Biochemist: The target is a helix-turn-helix transcriptional regulator from Rhodococcus, a DNA-binding fold, and the sequence may be only one domain of it. The binder is a nanobody.
Target sequence: MAANPRLVDTRELAAILGVHRSTILRGRHTHPLYRKGFKLSGNNSPLKWLRADVDKYLAEQRKAAS
Starting nanobody sequence: EVQLVESGGGTVQPGGSLRLSCEVSGTISNIYYMGWDRQAPGKQRELVATIFSGGRKIYADSVKGRFAISRDKDKNTVYLEMNNLKPEDTAVYYCDVLVSLDSGGPPSSSWGQGTQVTVSS

The predicted pose of the binder on its target:
Amino acid sequence: MAANPRLVDTRELAAILGVHRSTILRGRHTHPLYRKGFKLSGNNSPLKWLRADVDKYLAEQRKAAS
Amino acid sequence: EVQLVESGGGTVQPGGSLRLSCEVSGTISNIYYMGWDRQAPGKQRELVATIFSGGRKIYADSVKGRFAISRDKDKNTVYLEMNNLKPEDTAVYYCDVLVSLDSGGPPSSSWGQGTQVTVSS
């Protein structure tokens, strides 16, 4: 499996949202989606998000825009 | 530490049905997702179905409409109902979970030993 569709890393999240990775990191503790990131192997591991959380956020953004 | 026991595999004819079960035990503080992967000989492991802790489900395109994942929260057991089975569904099916332990530390993945599903005429 080249990618784990259950999890989203910071690079993929930035691409999905059309933002720089630094934008995600600045909101890491306050933004409603970015604060849900976690690390699998401790402090030096890359941040991950559950795909379900990303999908829910995107669906909420689409509803708000319509 | 985490222990996973898969069951429910077997041999069926095309169009048949099977129900897989995976009981997850151990000193678990949180379950982030539970799911099923599969691997056929000579192929890469494929994520088949996932149920997240909030109840959202995702499926591989190849199984949508035929497979259904569900969870028994009281037992930490995840199920995969497989309907209208096809020869291309033949594989070893693995229970795959992401959990954190009571002892603390980061979430980690665990897999079982797998259960064989064979769909043959």
Where on the target does it sit, and what holds it there?

Structural biologist: On a surface built from loop residues N4, P5, R6, L7, F38, K39, L40, S41, G42 and L50, plus helix residues R51, A52, D53 and K56. Target R6 is the busiest spot: binder D37 and D96 both form salt bridges with it, and T50 hydrogen-bonds to it. Greasy contacts surround that, with binder Y32 on F38 and L50, F52 on R6, L50 and A52, and L98 on F38 and L40. Numbering simply runs along each chain, so it won't match standard antibody schemes. Structures and outcomes alike are a prediction model's reading of the interface, not laboratory measurements, so whether any design really binds is unknown.

Biochemist: Start with D96->L in CDR3. D96 packs on target R6 and forms a salt bridge with it. Rate the mutation as positive, negative or null for predicted affinity.

Structural biologist: Positive, most likely, so this variant becomes the working design. L96 still packs on R6 but gives up the salt bridge, while binder Y33 now reaches target L50. Perhaps D37, which also pairs with R6, makes a second acid less necessary.

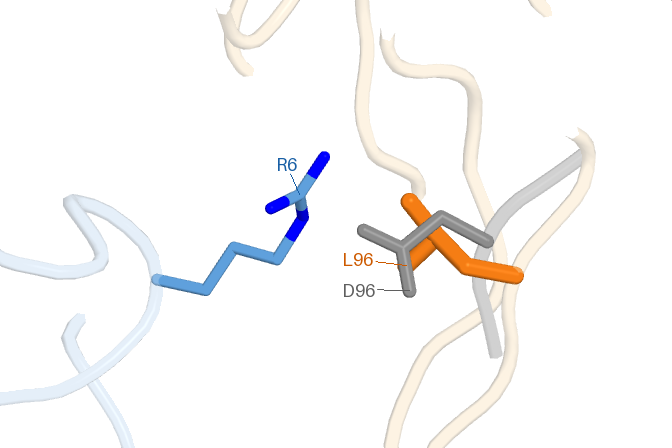
Close-up of D96->L, with the old side chain gray, the new one orange and target residue R6 blue. In every panel, a dashed line is a polar contact in that particular model; the text goes by what most predictions agree on, which may be fewer bonds.

Biochemist: Next, G54->N + L96->Q. G54, in CDR2, has no steady target contact, and L96 packs on R6. Should this be considered a gain-of-binding variant?

Structural biologist: No, it is predicted to lose binding, and the working design stays. Q96 trades packing for a hydrogen bond to R6, and N54 only grazes target A52 and K56. Losing greasy contact at 96 may be the cost, but this pair can't separate the two mutations.

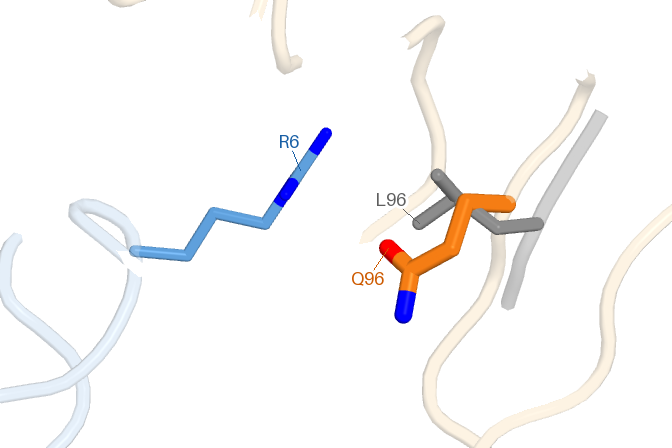
Close-up of L96->Q, with target residue R6.

Biochemist: Then G54->N + K57->T + L96->D, which puts the starting aspartate back at 96. Neither G54 nor K57 has a steady contact in CDR2, and L96 packs on R6. Is this variant predicted to be a weaker binder than the working design, or a stronger one?

Structural biologist: Weaker, most likely, so it isn't carried forward. D96 recovers its salt bridge with R6 and still packs there. N54 grazes A52, and T57 touches nothing. Meanwhile Y33 gains L7 but loses L50 and its hydrogen bond to N4, which may outweigh the extra charge pairing. The three mutations remain unseparated.

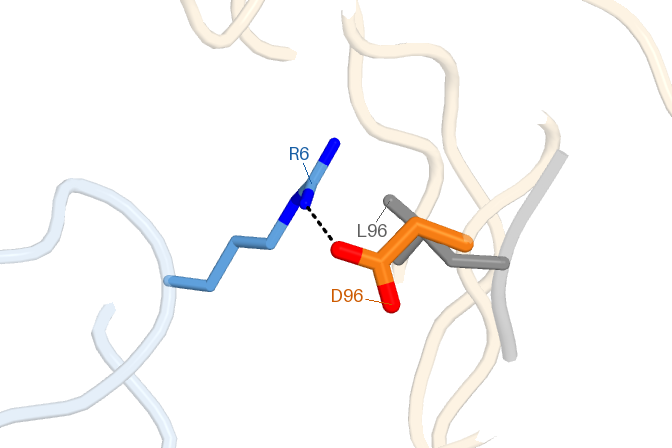
Close-up of L96->D, with target residue R6.

Biochemist: Now R56->K + L98->Y + P106->E. R56, in CDR2, packs on target A52 and D55 and bridges to D55. In CDR3, L98 packs on F38, and P106 on L40 and S41. If it were built, would this variant be expected to beat the working design?

Structural biologist: Probably not; it is predicted to fall far short, and the working design stands. The model doesn't settle on a placement, so there are no new contacts to read. Tyrosine is bulkier and more polar than leucine, which may suit the spot beside F38 poorly, but any of the three could be responsible.

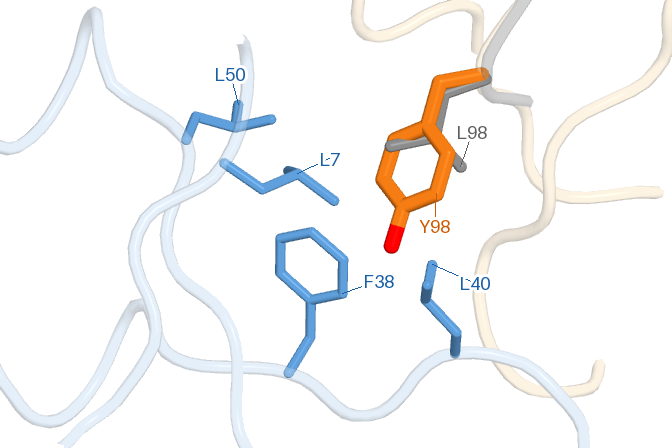
Close-up of L98->Y, the variant laid onto the earlier design's pose, with target residues L7, F38, L40 and L50.

Biochemist: Take G54->N by itself, where the glycine has no steady contact. Positive, negative or null for predicted affinity?

Structural biologist: Null, most likely, and the working design keeps its glycine. N54 only brushes A52 and K56. Such light contact probably adds little.

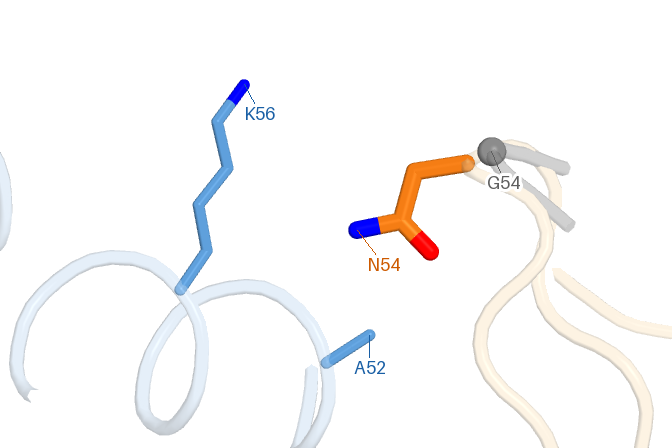
Close-up of G54->N, with target residues A52 and K56.

Biochemist: F52->M + S108->R next. F52, in CDR2, packs on R6, L50 and A52, while S108, in CDR3, just grazes S41. Is this a gain-of-binding variant?

Structural biologist: No, it is predicted to lose binding by a wide margin, and it is dropped. No reliable placement emerges. Methionine is greasy but lacks phenylalanine's aromatic ring, a possible weakness at 52. The new charge and bulk at 108 could matter too, and nothing here separates them.

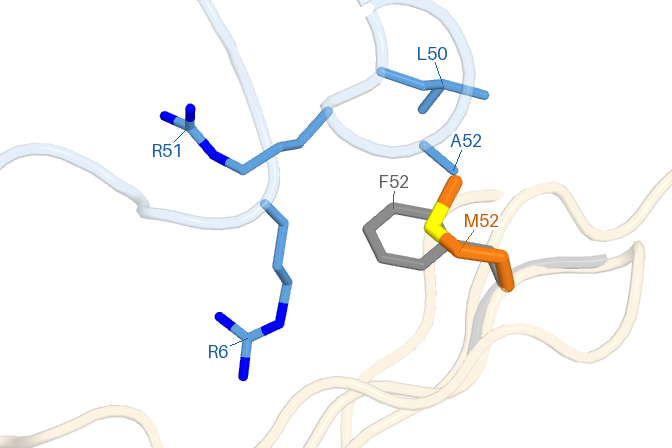
Close-up of F52->M, the variant laid onto the earlier design's pose, with target residues R6, L50, R51 and A52.

Biochemist: Consider G54->N + G104->D + P106->R. G54 and G104 have no steady contacts, and P106 packs on L40 and S41. Is the prediction weaker than the working design, or stronger?

Structural biologist: Stronger, most likely, so all three mutations enter the working design. R106 packs on K39, L40 and S41, even though its charge lies near the like charge of K39. N54 grazes A52, D53 and K56, and D104 touches nothing. Y32 adds F38, and L98 regains L40. Arginine's longer side chain may help by covering more surface, but the credit stays shared.

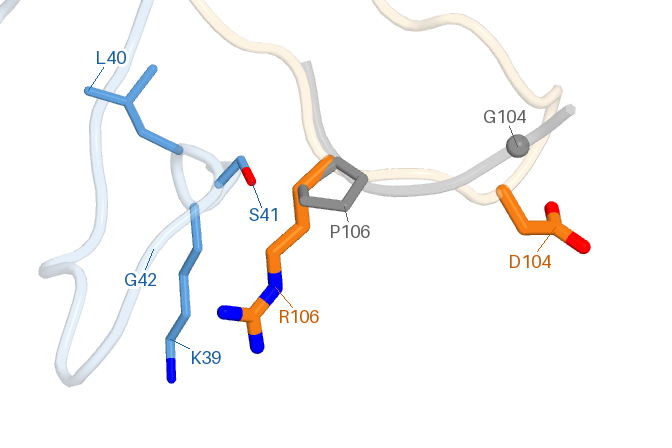
Close-up of P106->R and G104->D, with target residues K39, L40, S41 and G42.

Biochemist: Y33->P, in CDR1. Y33 hydrogen-bonds to target N4 and packs on R6, L7 and L50. Would the variant be expected to beat the working design at binding?

Structural biologist: Probably not; the prediction is a large loss, and Y33 stays. The model finds no dependable pose. Proline has neither the aromatic ring nor the hydroxyl, so it likely can't replace those contacts. As the only mutation, it carries the whole predicted loss.

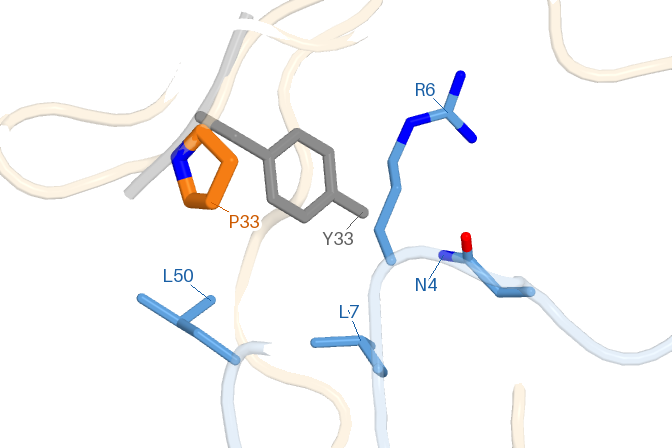
Close-up of Y33->P, the variant laid onto the earlier design's pose, with target residues N4, R6, L7 and L50.

Biochemist: I58->L + S109->T. I58, in CDR2, lightly touches P5 and R6, and S109, in CDR3, has no steady contact. How would you rate the pair for predicted affinity?

Structural biologist: Positive, most likely, and both mutations join the working design. L58 now packs properly on P5, while T109 still touches nothing. Leucine is the same size as isoleucine but branches differently, which may let it meet P5 better. The pair was not split, though.

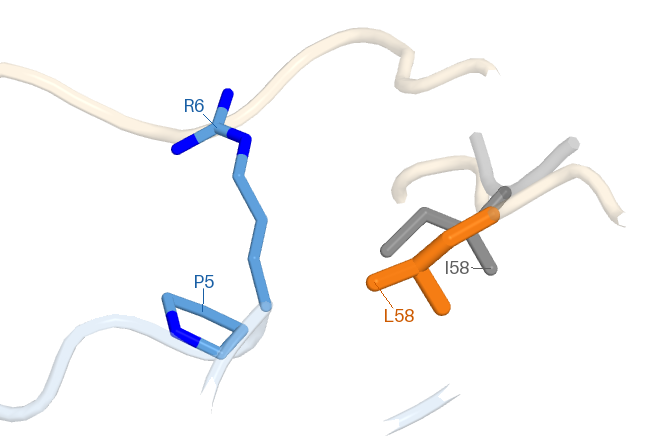
Close-up of I58->L, with target residues P5 and R6.

Biochemist: Y33->F + R56->P. Y33 has the N4 hydrogen bond and packs on R6, L7 and L50. R56 packs on target A52, D55 and K56. Is this variant predicted to gain binding?

Structural biologist: No, it is predicted to lose binding heavily, leaving the working design unchanged. Again there is no trustworthy placement. Phenylalanine keeps the ring but lacks the hydroxyl that could bond to N4, and proline drops arginine's charge and reach. Either might hurt.

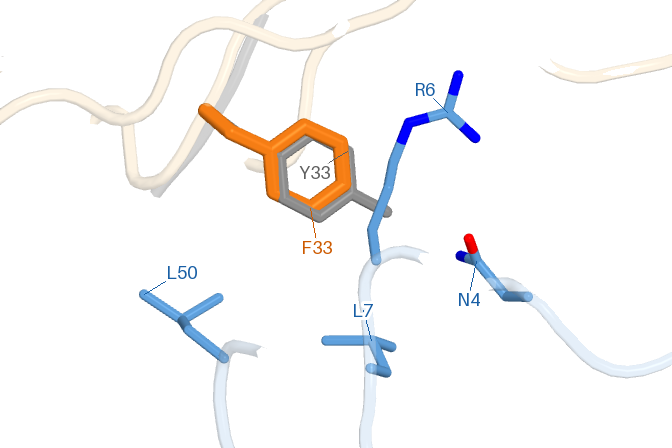
Close-up of Y33->F, the variant laid onto the earlier design's pose, with target residues N4, R6, L7 and L50.

Biochemist: L96->Q alone, then, with L96 packing on R6. Is it predicted to come out weaker or stronger than the working design?

Structural biologist: Weaker, most likely, and L96 is kept. Q96 hydrogen-bonds to R6, and the backbone of W36 does so as well. In exchange, Y33 loses L50 and binder R56 loses target K56. With R56 present, the polar contact seems not to repay the lost packing.

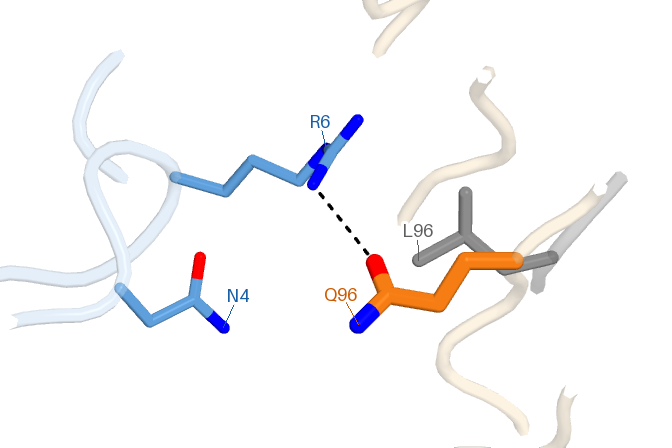
Close-up of L96->Q, with target residues N4 and R6.

Biochemist: Y32->R + L58->N + R106->E. Y32, in CDR1, packs on F38 and L50, L58 on P5, and R106 on K39, L40 and S41. Were it built, would it be expected to come out ahead?

Structural biologist: Probably not; it is expected to fall far behind, and none of it is retained. The pose is unresolved. Glutamate might look attractive near K39, yet the combination fails in the prediction. Replacing an aromatic ring with a charge beside F38 and L50 is one plausible cause among three.

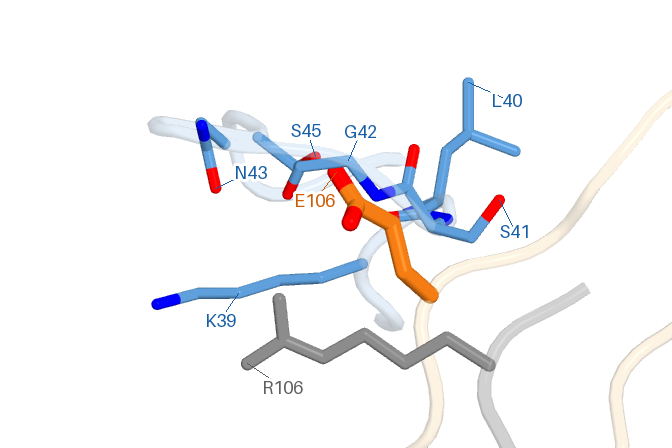
Close-up of R106->E, the variant laid onto the earlier design's pose, with target residues K39, L40, S41, G42, N43 and S45.

Biochemist: S53->T + R56->S + R106->K. S53, in CDR2, grazes L50. R56 packs on target A52, D55 and K56, and R106 on K39, L40 and S41. Positive, negative or null for predicted affinity?

Structural biologist: Negative, most likely, and strongly so; the working design holds. No clear placement appears. Serine is probably too short to replace R56's contacts. Lysine preserves the charge at 106, but its own effect is hidden in the mixture.

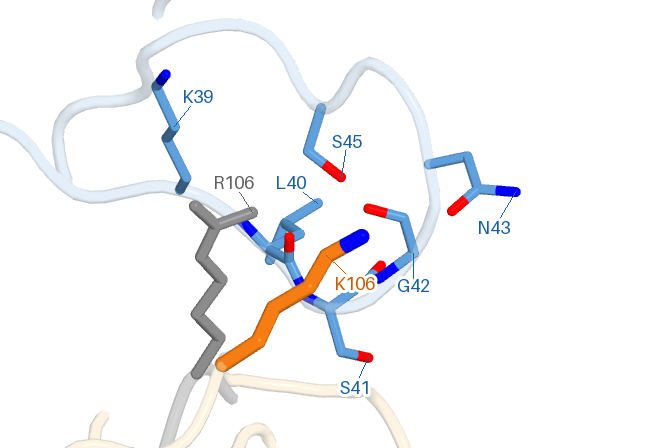
Close-up of R106->K, the variant laid onto the earlier design's pose, with target residues K39, L40, S41, G42, N43 and S45.

Biochemist: L96->D + S103->P + S108->T, all in CDR3. L96 packs on R6, S103 has no steady contact, and S108 grazes S41. Should we count it as a predicted gain of binding?

Structural biologist: No, a large loss of binding is predicted, and the working design remains. D96 bridges to R6, R56 bridges to D55, and R106 hydrogen-bonds to the backbone of S41. P103 and T108 touch nothing. But Y32 loses F38, and Y33 loses both L7 and L50. That lost aromatic packing may outweigh the polar gains, whichever mutation drives it.

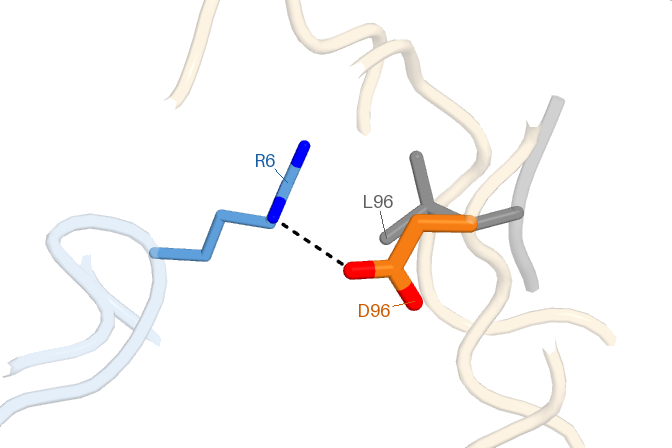
Close-up of L96->D, with target residue R6.

Biochemist: R56->G alone. R56 packs on target A52, D55 and K56. Is the variant predicted to be a weaker binder or a stronger one?

Structural biologist: Much weaker, most likely, so R56 stays. Glycine makes no steady contact, and the whole pose shifts. Y33 loses L50, L58 loses P5, and R106 moves away from K39. Without a side chain at 56, this version of the binder may lack an anchor.

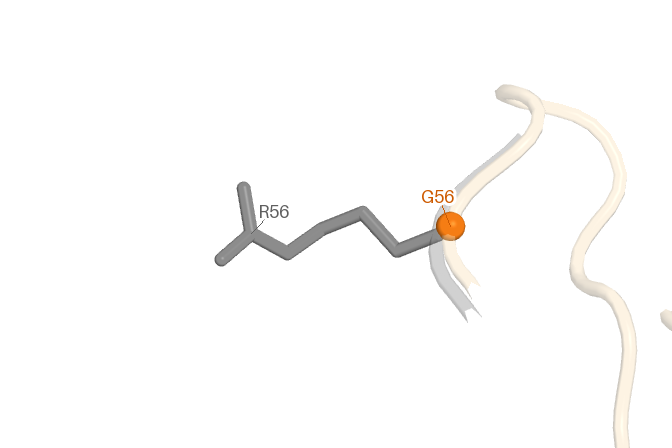
Close-up of R56->G, the old binder laid onto the new pose, with no target residue close enough to be drawn.

Biochemist: Y33->F + R56->N + L58->T. Y33 bonds to N4 and packs on R6, L7 and L50, R56 packs on target A52, D55 and K56, and L58 on P5. Is it predicted to beat the working design?

Structural biologist: Probably not; a large shortfall is predicted, and it is set aside. The binder takes a different pose, with F33 on L7, F38 and L40, N56 on P5, and T58 touching nothing. Losing the tyrosine hydroxyl may loosen the hold at N4, but the three changes can't be disentangled.

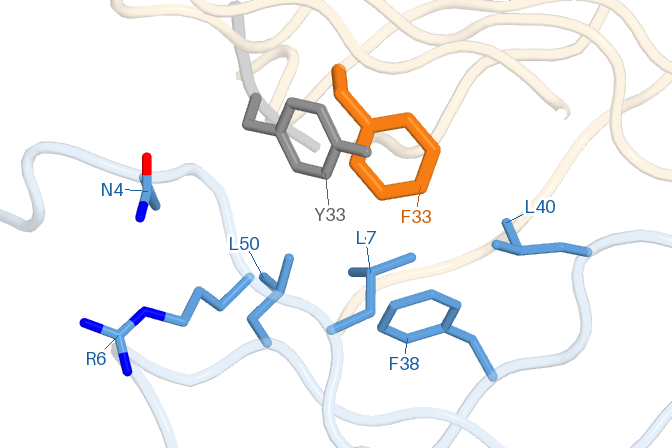
Close-up of Y33->F, with target residues N4, R6, L7, F38, L40 and L50.

Biochemist: T50->V + L98->Y. T50, in CDR2, hydrogen-bonds to R6 and packs on it, while L98 packs on F38 and L40. What is the rating for predicted affinity?

Structural biologist: Negative, most likely, by a large margin, and the working design is untouched. The model offers no firm placement. Valine is close to threonine in size but has no hydroxyl for R6, a likely cost. Tyrosine at 98 may add to it.

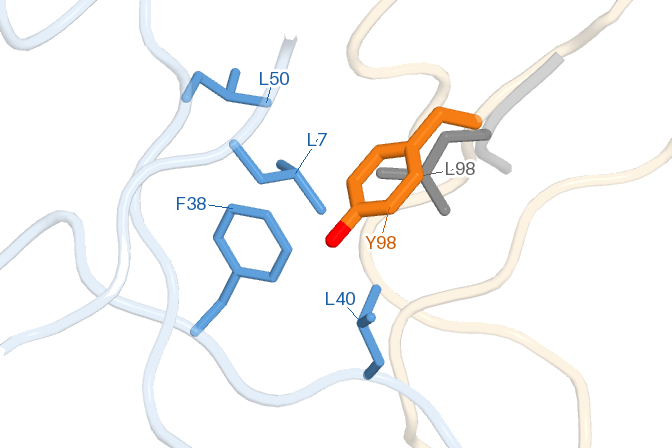
Close-up of L98->Y, the variant laid onto the earlier design's pose, with target residues L7, F38, L40 and L50.

Biochemist: R56->G + L96->Q, two mutations already seen singly. R56 packs on target A52, D55 and K56, and L96 on R6. Is the combination a gain-of-binding variant?

Structural biologist: Yes, it is predicted to gain binding, and it replaces the working design. G56 and Q96 barely touch A52 and R6, and Y33 loses L7 and L50. N54, however, now packs on A52, hydrogen-bonds to its backbone, and hydrogen-bonds to D53. Those bonds may compensate for the lost arginine, but the contacts don't explain why the pair succeeds where each single mutation fails.

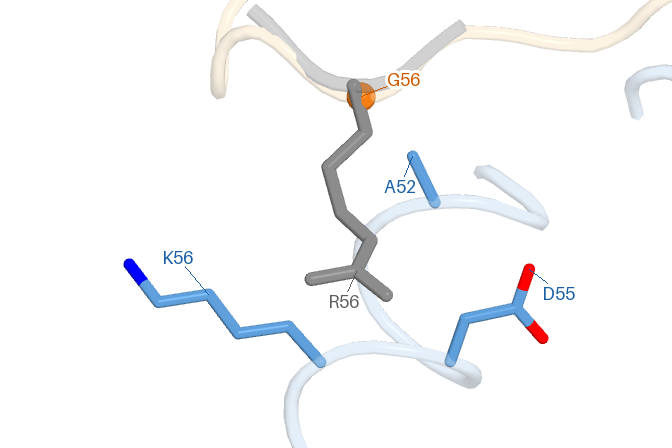
Close-up of R56->G, with target residues A52, D55 and K56.

Biochemist: So which design finishes best, and how does it compare with the start?

Structural biologist: That last variant is the overall best, predicted to be far better than the starting nanobody. It carries G54->N, R56->G, I58->L, D96->Q, G104->D, P106->R and S109->T.
Final nanobody sequence: EVQLVESGGGTVQPGGSLRLSCEVSGTISNIYYMGWDRQAPGKQRELVATIFSNGGKLYADSVKGRFAISRDKDKNTVYLEMNNLKPEDTAVYYCQVLVSLDSDGRPSTSWGQGTQVTVSS

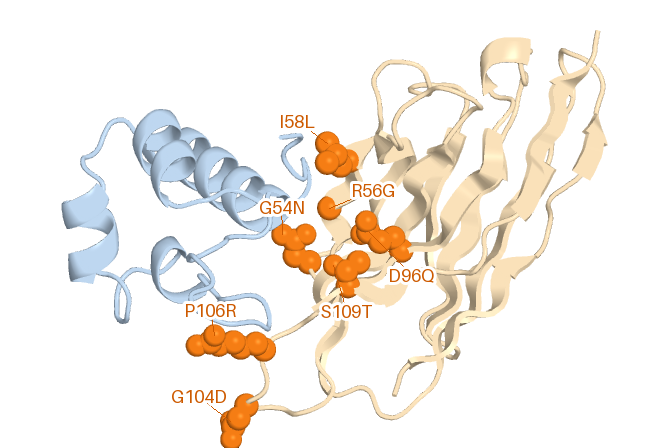
The whole final complex, with the target pale blue, the binder pale orange, and the side chains that differ from the start shown as orange spheres.

Biochemist: What does this target want from a binder?

Structural biologist: The predictions favor an aromatic and greasy surface over F38, L40 and L50, supplied by Y32, F52, L98 and P107. Around R6, they keep an acid at D37 and a hydroxyl at T50. Y33 supplies both a ring and a hydrogen bond to N4, while L47 and L58 cover P5. N54 pays off visibly only beside G56 and Q96, and R106 suits K39, L40 and S41 despite the like charge.

Biochemist: And what should a designer avoid?

Structural biologist: Proline at 33 is the clearest case, since it fails alone in the predictions. Phenylalanine there, methionine at 52, tyrosine at 98, and glutamate or lysine at 106 appear only in losing mixtures, so caution is wiser than a firm rule. A second acid at 96 is disfavored: leucine beats aspartate in a direct swap. Positions 56 and 96 need to be judged together, because glycine and glutamine each lose alone yet win as a pair. D37, L47 and P107 were never varied, so their importance is inferred from contacts only.